Q: The target is a TerB family tellurite resistance protein from a Bacteroidota bacterium.

Target sequence: MEQKDYILREVEKIGVMLQYLLGKMMPAKSVEEKKDISEEINNELFENIGYDIRSLLKIQKKEFNEIFKYNKGFNLENIELLAELLYKISQKKLNNSKEILQKSLELYEFVNKAGKTFSFDREKQIDKIKNEL

Starting minibinder: QSYFESLGVSVETQKKRVKRDYEFYIKRVKDEEDKKKFEELYEEFMKNPNAETNAKYFDFLFKLSKKYPQ

A model of the two together, with the target as the first chain:
Amino acid sequence: MEQKDYILREVEKIGVMLQYLLGKMMPAKSVEEKKDISEEINNELFENIGYDIRSLLKIQKKEFNEIFKYNKGFNLENIELLAELLYKISQKKLNNSKEILQKSLELYEFVNKAGKTFSFDREKQIDKIKNEL
Amino acid sequence: QSYFESLGVSVETQKKRVKRDYEFYIKRVKDEEDKKKFEELYEEFMKNPNAETNAKYFDFLFKLSKKYPQ
């Protein structure tokens, strides 16, 4: 198996995990459901990328390039999915919601800078977050 | 469609992601019942992309990704 095939499988695995977690962010019906979803998010993130929400918040934006360079499963699409996930989590208005929203913004801006590509969706989201902070 | 806009992603972009994942994983699924279910969820999402069809699709795909890790 060639190195490129391994990288593609890591990228797909992380993307599917993030998409799964985003799907779990449907409105919770009970306090117990909210607790279970939060535990699952932290467990899956930690297991698959080595960071839970609290540790993600500690990463400074100047460290993003180095951190994501070492993790072969993080292409720009997966970084944007992580930003989408953090945004959705921030909308639950729990403790640390502003810090989580700020981190989501930093990831979206990183994708803009690193990708050097234009996305109407991403620009709208960035503006929306800036107005909410 | 309004669901995806609330996430900051277009339905078109999400359909591209879903299709790419489908084409990648369908080749690796060995179990015929798994194949039939995966095809069903894919088709349901593509015909009616919303929060429910999206979640059902990625719930199942996540299980497949663990069952067929290579």

All structures and binding outcomes here are computed predictions, not experimental measurements.

What does the binder substitution p.Gln14Met do to binding?

A: It is predicted to weaken binding sharply. Gln14, in the binder's second helix, hydrogen-bonds to target Gln19, whereas methionine only grazes it. Losing that polar pairing probably explains the drop. The starting design remains the incumbent, the best so far, on which the next step builds.

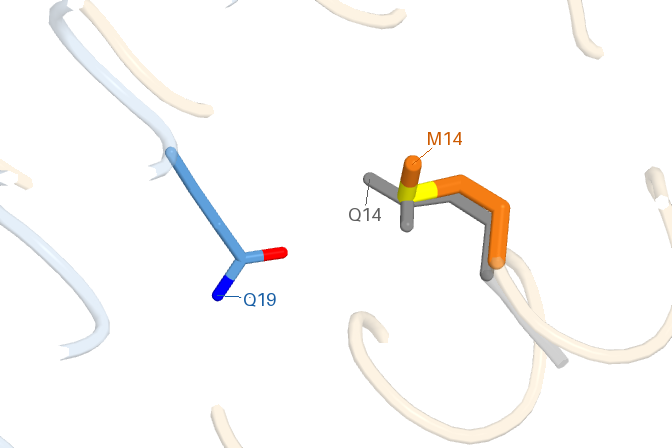
Close-up of p.Gln14Met by target Gln19, with the old side chain gray, the new one orange and target residues blue. Dashes in these pictures mark polar contacts in a single prediction; only those that persist from model to model count as bonds in the text.

Q: Can you tell me whether p.Leu61Phe with p.Phe62Asn improves or worsens binding?

A: It greatly worsens predicted binding. In the binder's fourth helix, Leu61 rests on target Val16, and Phe62 covers target Val16, Met17, Tyr20 and Glu44. The variant cannot be placed reliably. Asparagine seems poorly suited to that largely hydrophobic patch, though either substitution could be responsible.

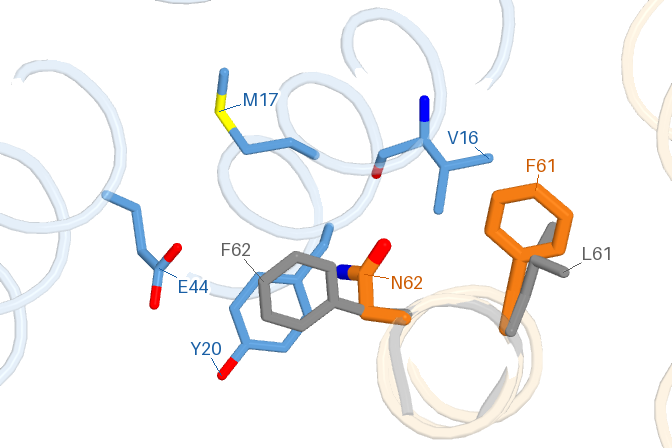
p.Leu61Phe and p.Phe62Asn laid onto the earlier pose, near target Val16, Met17, Tyr20 and Glu44.

Q: Would the variant with p.Tyr25Glu and p.Asp59Pro bind less well than the incumbent?

A: Yes, far less well in the prediction, with no dependable binding position. Binder Tyr25, in helix 2, lies against target Glu12 and Val16, and binder Asp59 against target Tyr20. The new glutamate may repel Glu12, and proline may disrupt helix 4.

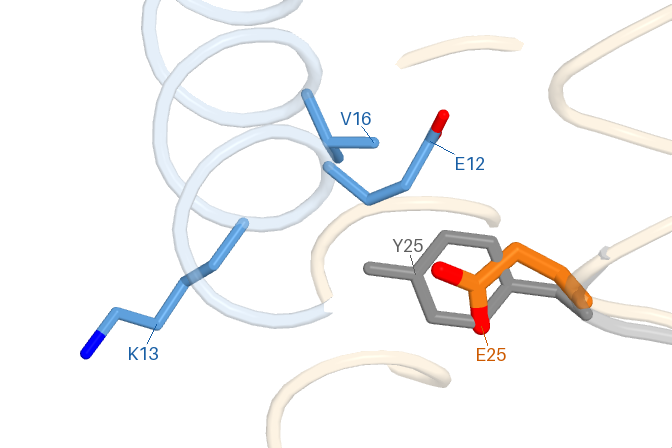
p.Tyr25Glu laid onto the earlier pose, near target Glu12, Lys13 and Val16.

Q: What is the expected binding outcome of p.Asp59His with p.Leu61Gln?

A: Probably much diminished binding. The original residues meet target Tyr20 and Val16 respectively, while the variant's placement is uncertain. Polar glutamine is plausibly a poor partner for valine, but the histidine's share cannot be separated.

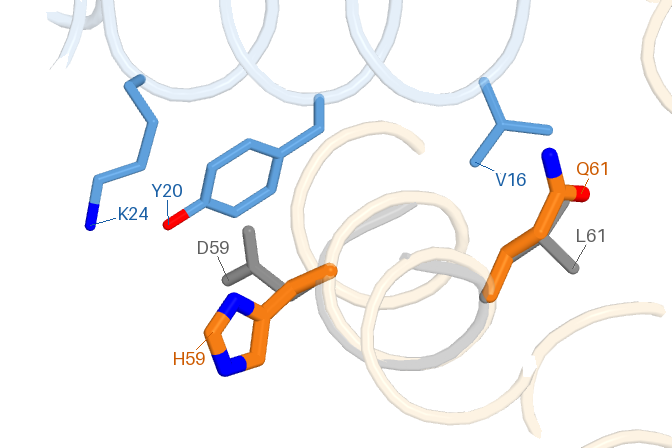
p.Asp59His and p.Leu61Gln laid onto the earlier pose, near target Val16, Tyr20 and Lys24.

Q: What do p.Arg17Leu and p.Ser65Met together do to binding?

A: They weaken predicted binding. Binder Arg17, in helix 2, forms salt bridges with target Glu77 and Glu84; leucine merely brushes target Gln19. In helix 4, Met65 settles against target Lys13 and Val16, where serine hardly made contact. Binder Ser10 also loses its hydrogen bonds to target Asp121, and the polar losses seem to outweigh the added packing.

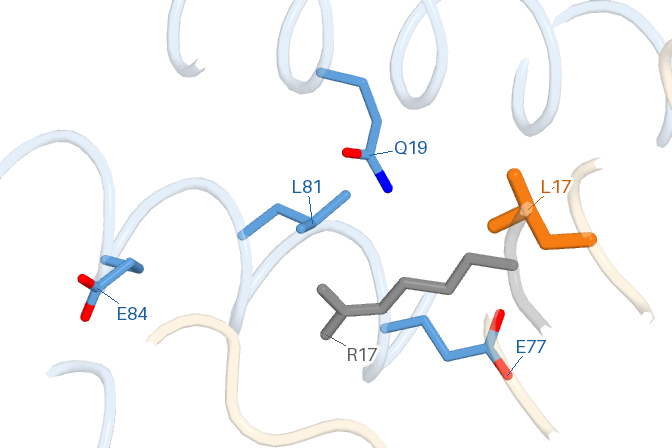
p.Arg17Leu with target Gln19, Glu77, Leu81 and Glu84.

Q: Can you tell me whether p.Phe58Leu with p.Leu61Met improves or worsens binding?

A: It worsens modelled binding severely, leaving no trustworthy arrangement. Binder Phe58, in helix 4, leans on target Gln19, and binder Leu61 on target Val16. Both replacements are hydrophobic, which suggests that shape matters at one or both positions.

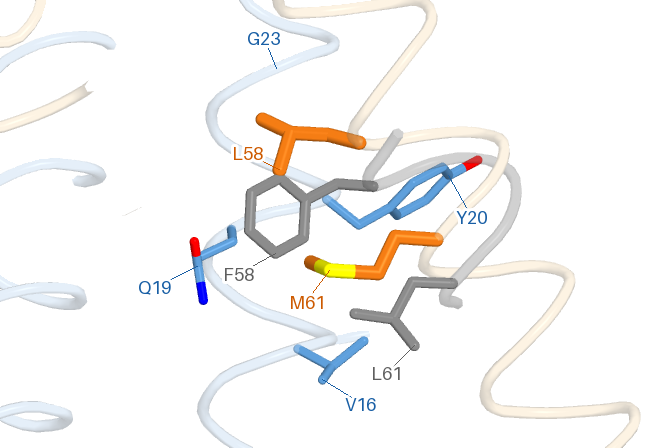
p.Phe58Leu and p.Leu61Met near target Val16, Gln19, Tyr20 and Gly23.

Q: Would the p.Ala51Trp variant bind less well than the incumbent?

A: No, it is expected to bind about as well. Alanine, early in helix 4, only skims target Met26. Tryptophan lies against it and hydrogen-bonds to the backbone of target Gly23. These extra contacts bring no clear gain, so the substitution is not kept.

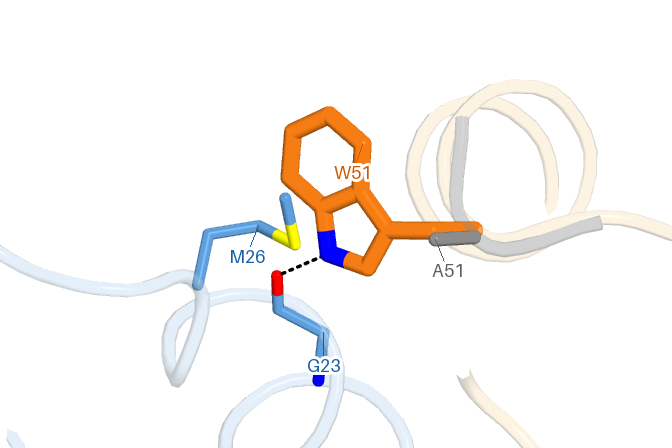
p.Ala51Trp with target Gly23 and Met26.

Q: What is the expected binding outcome of p.Ser6Val?

A: Probably unchanged binding. Ser6, in helix 1, is only loosely near target Tyr87, Lys88 and Lys128. Valine meets target Met26 and makes a backbone hydrogen bond to Lys88, but binder Leu7 loses contact with that lysine. The changes may cancel, and the starting design stays.

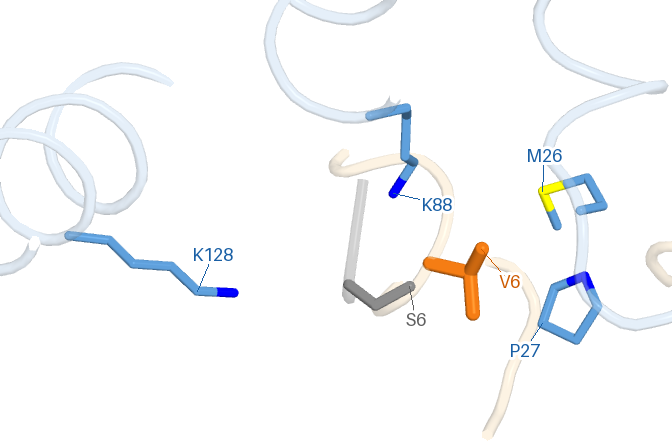
p.Ser6Val with target Met26, Pro27, Lys88 and Lys128.

Q: What do p.Ser2Asn and p.Tyr25Leu together do to binding?

A: They strengthen predicted binding, and this variant becomes the incumbent. Binder position 2 has no lasting target contact before or after. Tyr25 lay against target Glu12 and Val16; as the binder shifts, Leu25 meets target Ile7, Leu8 and Glu12. Binder Lys66 gains a salt bridge to target Glu47, while binder Arg20 loses one to Glu12. Leucine's hydrophobic fit is a plausible cause, but neither substitution is tested alone.

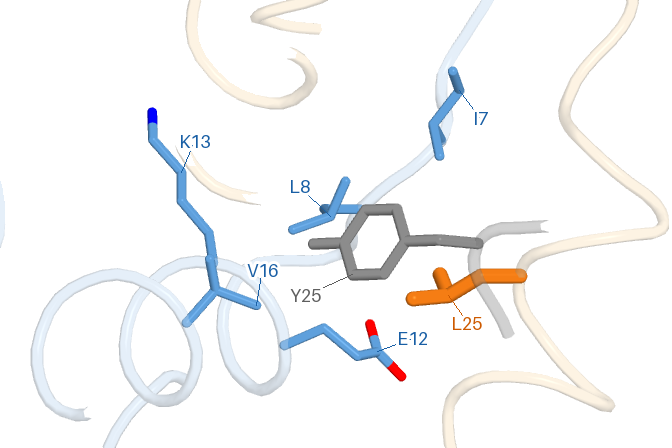
p.Tyr25Leu with target Ile7, Leu8, Glu12, Lys13 and Val16.

Q: Can you tell me whether p.Phe58Ile with p.Phe62Leu improves or worsens binding?

A: It worsens predicted binding drastically. In the incumbent, Phe58 contacts target Val16 and Gln19, and Phe62 contacts target Met17, Tyr20 and Glu44. Without the rings, no convincing complex emerges. Smaller branched side chains may cover this surface too poorly.

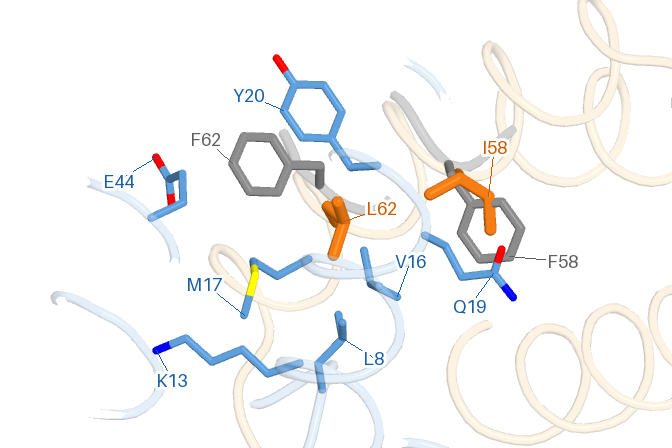
p.Phe58Ile and p.Phe62Leu laid onto the earlier pose, near target Val16, Met17, Gln19 and Tyr20.

Q: Would the p.Tyr57Phe variant bind less well than the incumbent?

A: Yes, far less well by prediction. Neither side chain at this helix 4 position holds a contact with the target. Elsewhere, binder Leu7 and Phe24 even regain target Lys88 and Glu12, respectively. The contacts do not explain why removing the hydroxyl costs so much.

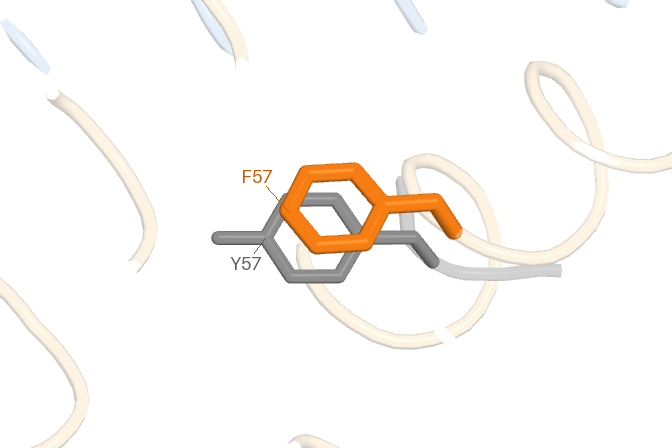
p.Tyr57Phe, with no target residue close enough to be drawn.

Q: What is the expected binding outcome of p.Tyr3Val?

A: Probably diminished binding. In the incumbent, Tyr3 of helix 1 lies against target Gly23 and Met26 and hydrogen-bonds to the glycine's backbone. Valine, apparently too short, keeps none of this. The binder shifts, and its Ser6 loses a hydrogen bond to target Lys88.

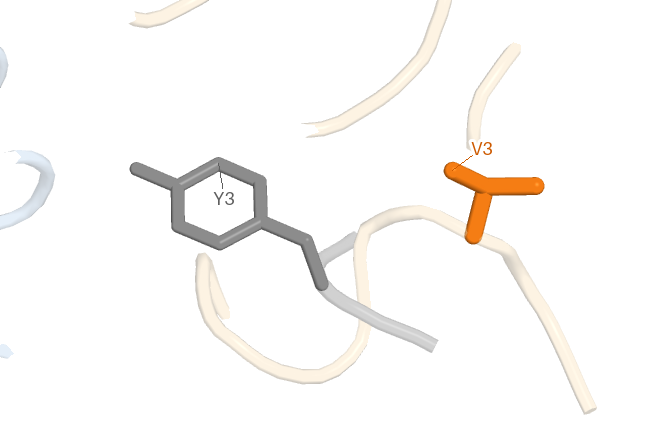
p.Tyr3Val, with the old binder laid onto the new pose and no target residue close enough to be drawn.

Q: What does p.Ser6Thr do to binding?

A: It weakens computed binding. In this incumbent, Ser6 hydrogen-bonds to target Lys88 through both backbone and side chain, whereas threonine only grazes target Tyr87 and Lys88. Valine, also branched, was tolerated in the starting design, so the lost bonds are a likelier cause than branching itself.

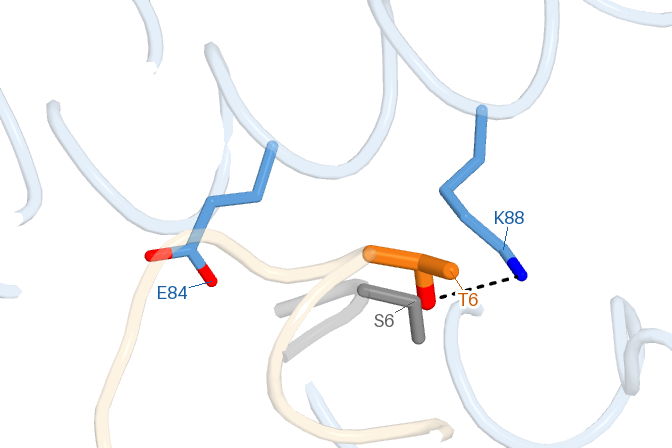
p.Ser6Thr with target Glu84 and Lys88.

Q: Can you tell me whether p.Arg28Gln with p.Phe58Glu improves or worsens binding?

A: It greatly worsens predicted binding, and the variant has no reliable placement. Binder Arg28, in helix 2, touches target Ile7 and hydrogen-bonds to its backbone, though near the like charge of target Arg9. Binder Phe58 covers target Val16 and Gln19. Replacing that ring with a charge seems the likelier problem, but the effects are not separated.

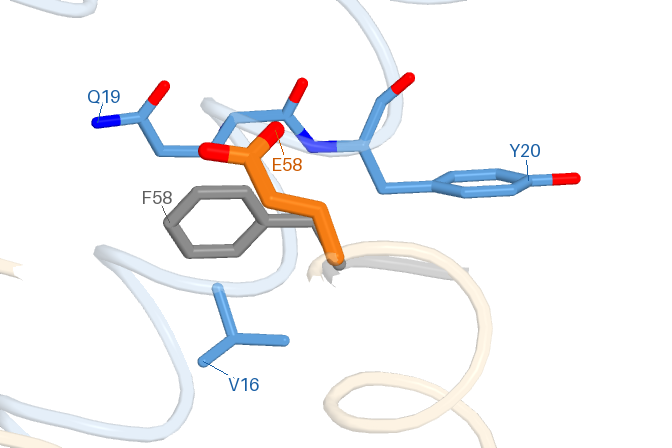
p.Phe58Glu laid onto the earlier pose, near target Val16, Gln19 and Tyr20.

Q: Would the p.Asp21Tyr variant bind less well than the incumbent?

A: No, it is predicted to bind better, and becomes the new incumbent. Asp21, in helix 2, makes no stable contact, and in the starting design sat near the like charge of target Glu12. Tyrosine lies across target Glu12, Gly15 and Val16. Glycine's lack of a side chain probably leaves room for the ring. The gain comes even though binder Arg17 loses its salt bridge to target Glu77.

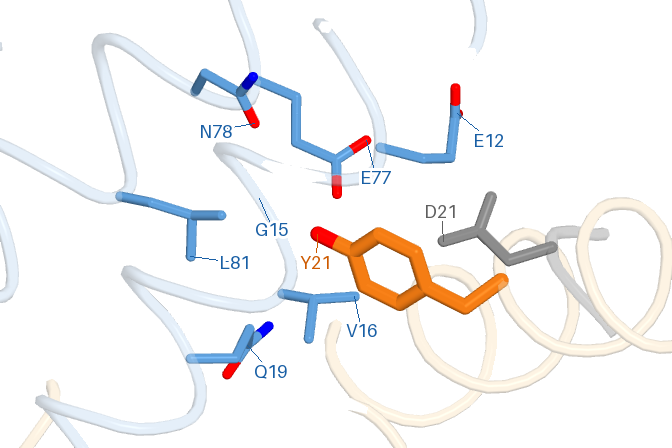
p.Asp21Tyr with target Glu12, Gly15, Val16 and their neighbours.

Q: What is the expected binding outcome of p.Arg20Gly with p.Phe58Tyr?

A: Probably diminished binding. Glycine removes binder Arg20's salt bridge to target Glu77 and may loosen helix 2. Tyr58 keeps phenylalanine's contact with target Gln19. That points toward the lost arginine, without clearing the tyrosine.

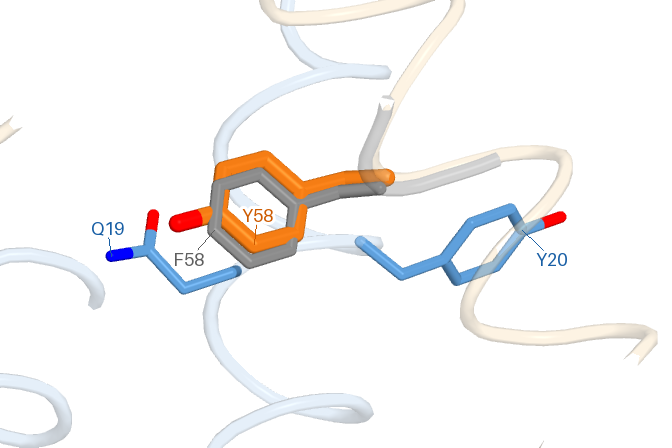
p.Phe58Tyr with target Gln19 and Tyr20.

Q: What do p.Arg17Leu and p.Tyr21Met together do to binding?

A: They weaken predicted binding sharply, and no credible arrangement remains. They remove both the arginine that pairs with target Glu84 and the ring over target Glu12, Gly15 and Val16. Leucine offers no charge and methionine no flat face, so both may contribute.

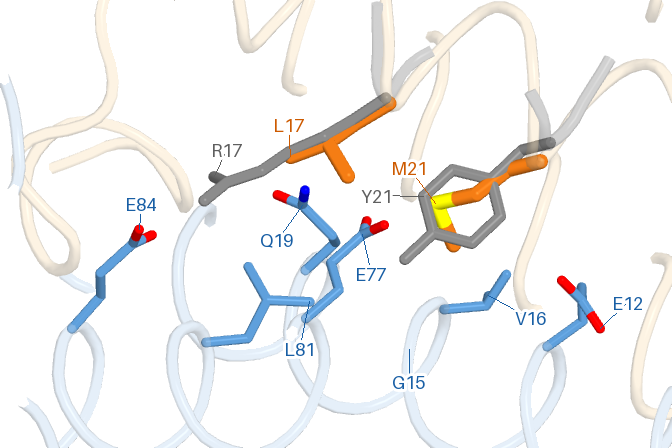
p.Arg17Leu and p.Tyr21Met laid onto the earlier pose, near target Glu12, Gly15, Val16 and Glu84.

Q: Can you tell me whether p.Arg28Trp improves or worsens binding?

A: Neither; it looks neutral in the prediction. In this incumbent, Arg28 has no persistent target contact. Tryptophan reaches target Ile7, and binder Arg17 regains its salt bridge to target Glu77, yet no clear benefit follows. The substitution is not carried forward.

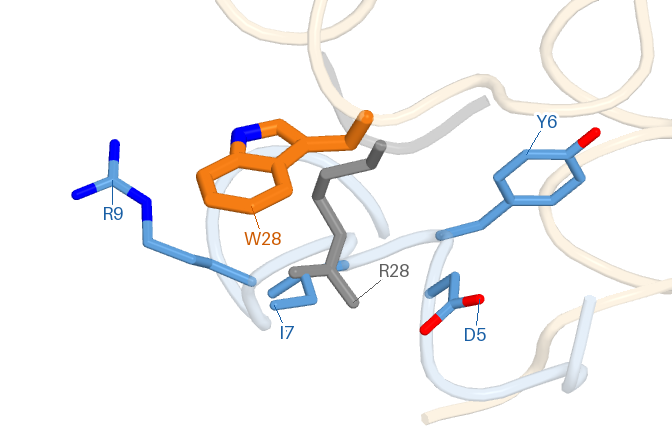
p.Arg28Trp with target Asp5, Tyr6, Ile7 and Arg9.

Q: Would the variant with p.Gln14Thr and p.Tyr21Leu bind less well than the incumbent?

A: Yes, it is expected to bind less well. Threonine loses glutamine's hydrogen bond to target Gln19. Leucine still meets target Glu12 and Val16, but not Gly15. Either loss could matter, and binder Arg17's added contacts with target Glu77 and Leu81 apparently do not compensate.

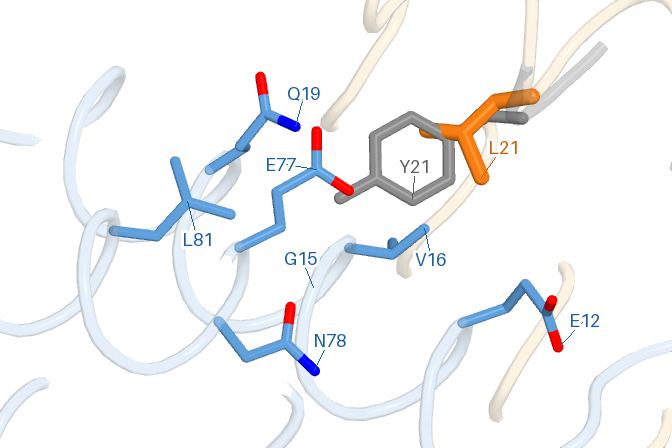
p.Tyr21Leu with target Glu12, Gly15, Val16 and their neighbours.

Q: Which design comes out best overall?

A: The one carrying p.Ser2Asn, p.Asp21Tyr and p.Tyr25Leu. It is predicted to bind far better than the start, with a confidently modelled interface.

Final minibinder: QNYFESLGVSVETQKKRVKRYYEFLIKRVKDEEDKKKFEELYEEFMKNPNAETNAKYFDFLFKLSKKYPQ

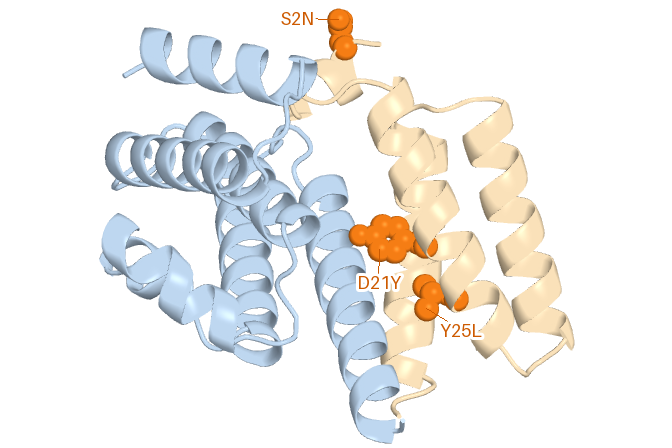
The final complex, with the target pale blue, the binder pale orange and side chains that differ from the start as orange spheres.

Q: What does this target want from a binder?

A: The predictions favor hydrophobic cover along the target helix running from Glu12 to Tyr20. Binder Tyr21 over target Gly15 is the clearest single gain. Phe58, Leu61 and Phe62 cover target Val16, Met17, Gln19 and Tyr20, and are best preserved, although they were only changed in pairs of substitutions. Leu25 is favored in combination with Asn2.

Around that patch, the predictions favor matched polar partners: binder Gln14 for target Gln19, Arg17 and Arg20 for target Glu84 and Glu77, and Ser6 for target Lys88. In the final model, binder Ser10 and Thr13 also bond to target Asp121, and binder Lys66 pairs with target Glu44.

The predictions argue against acidic side chains facing target Glu12, smaller or polar replacements for the helix 4 hydrophobic residues, and stripping the charge from binder positions 17 and 20. They also favor keeping binder Tyr3 and Tyr57, even though the latter makes no lasting target contact. Extra bulk at binder positions 28 and 51 adds contacts without a clear predicted benefit.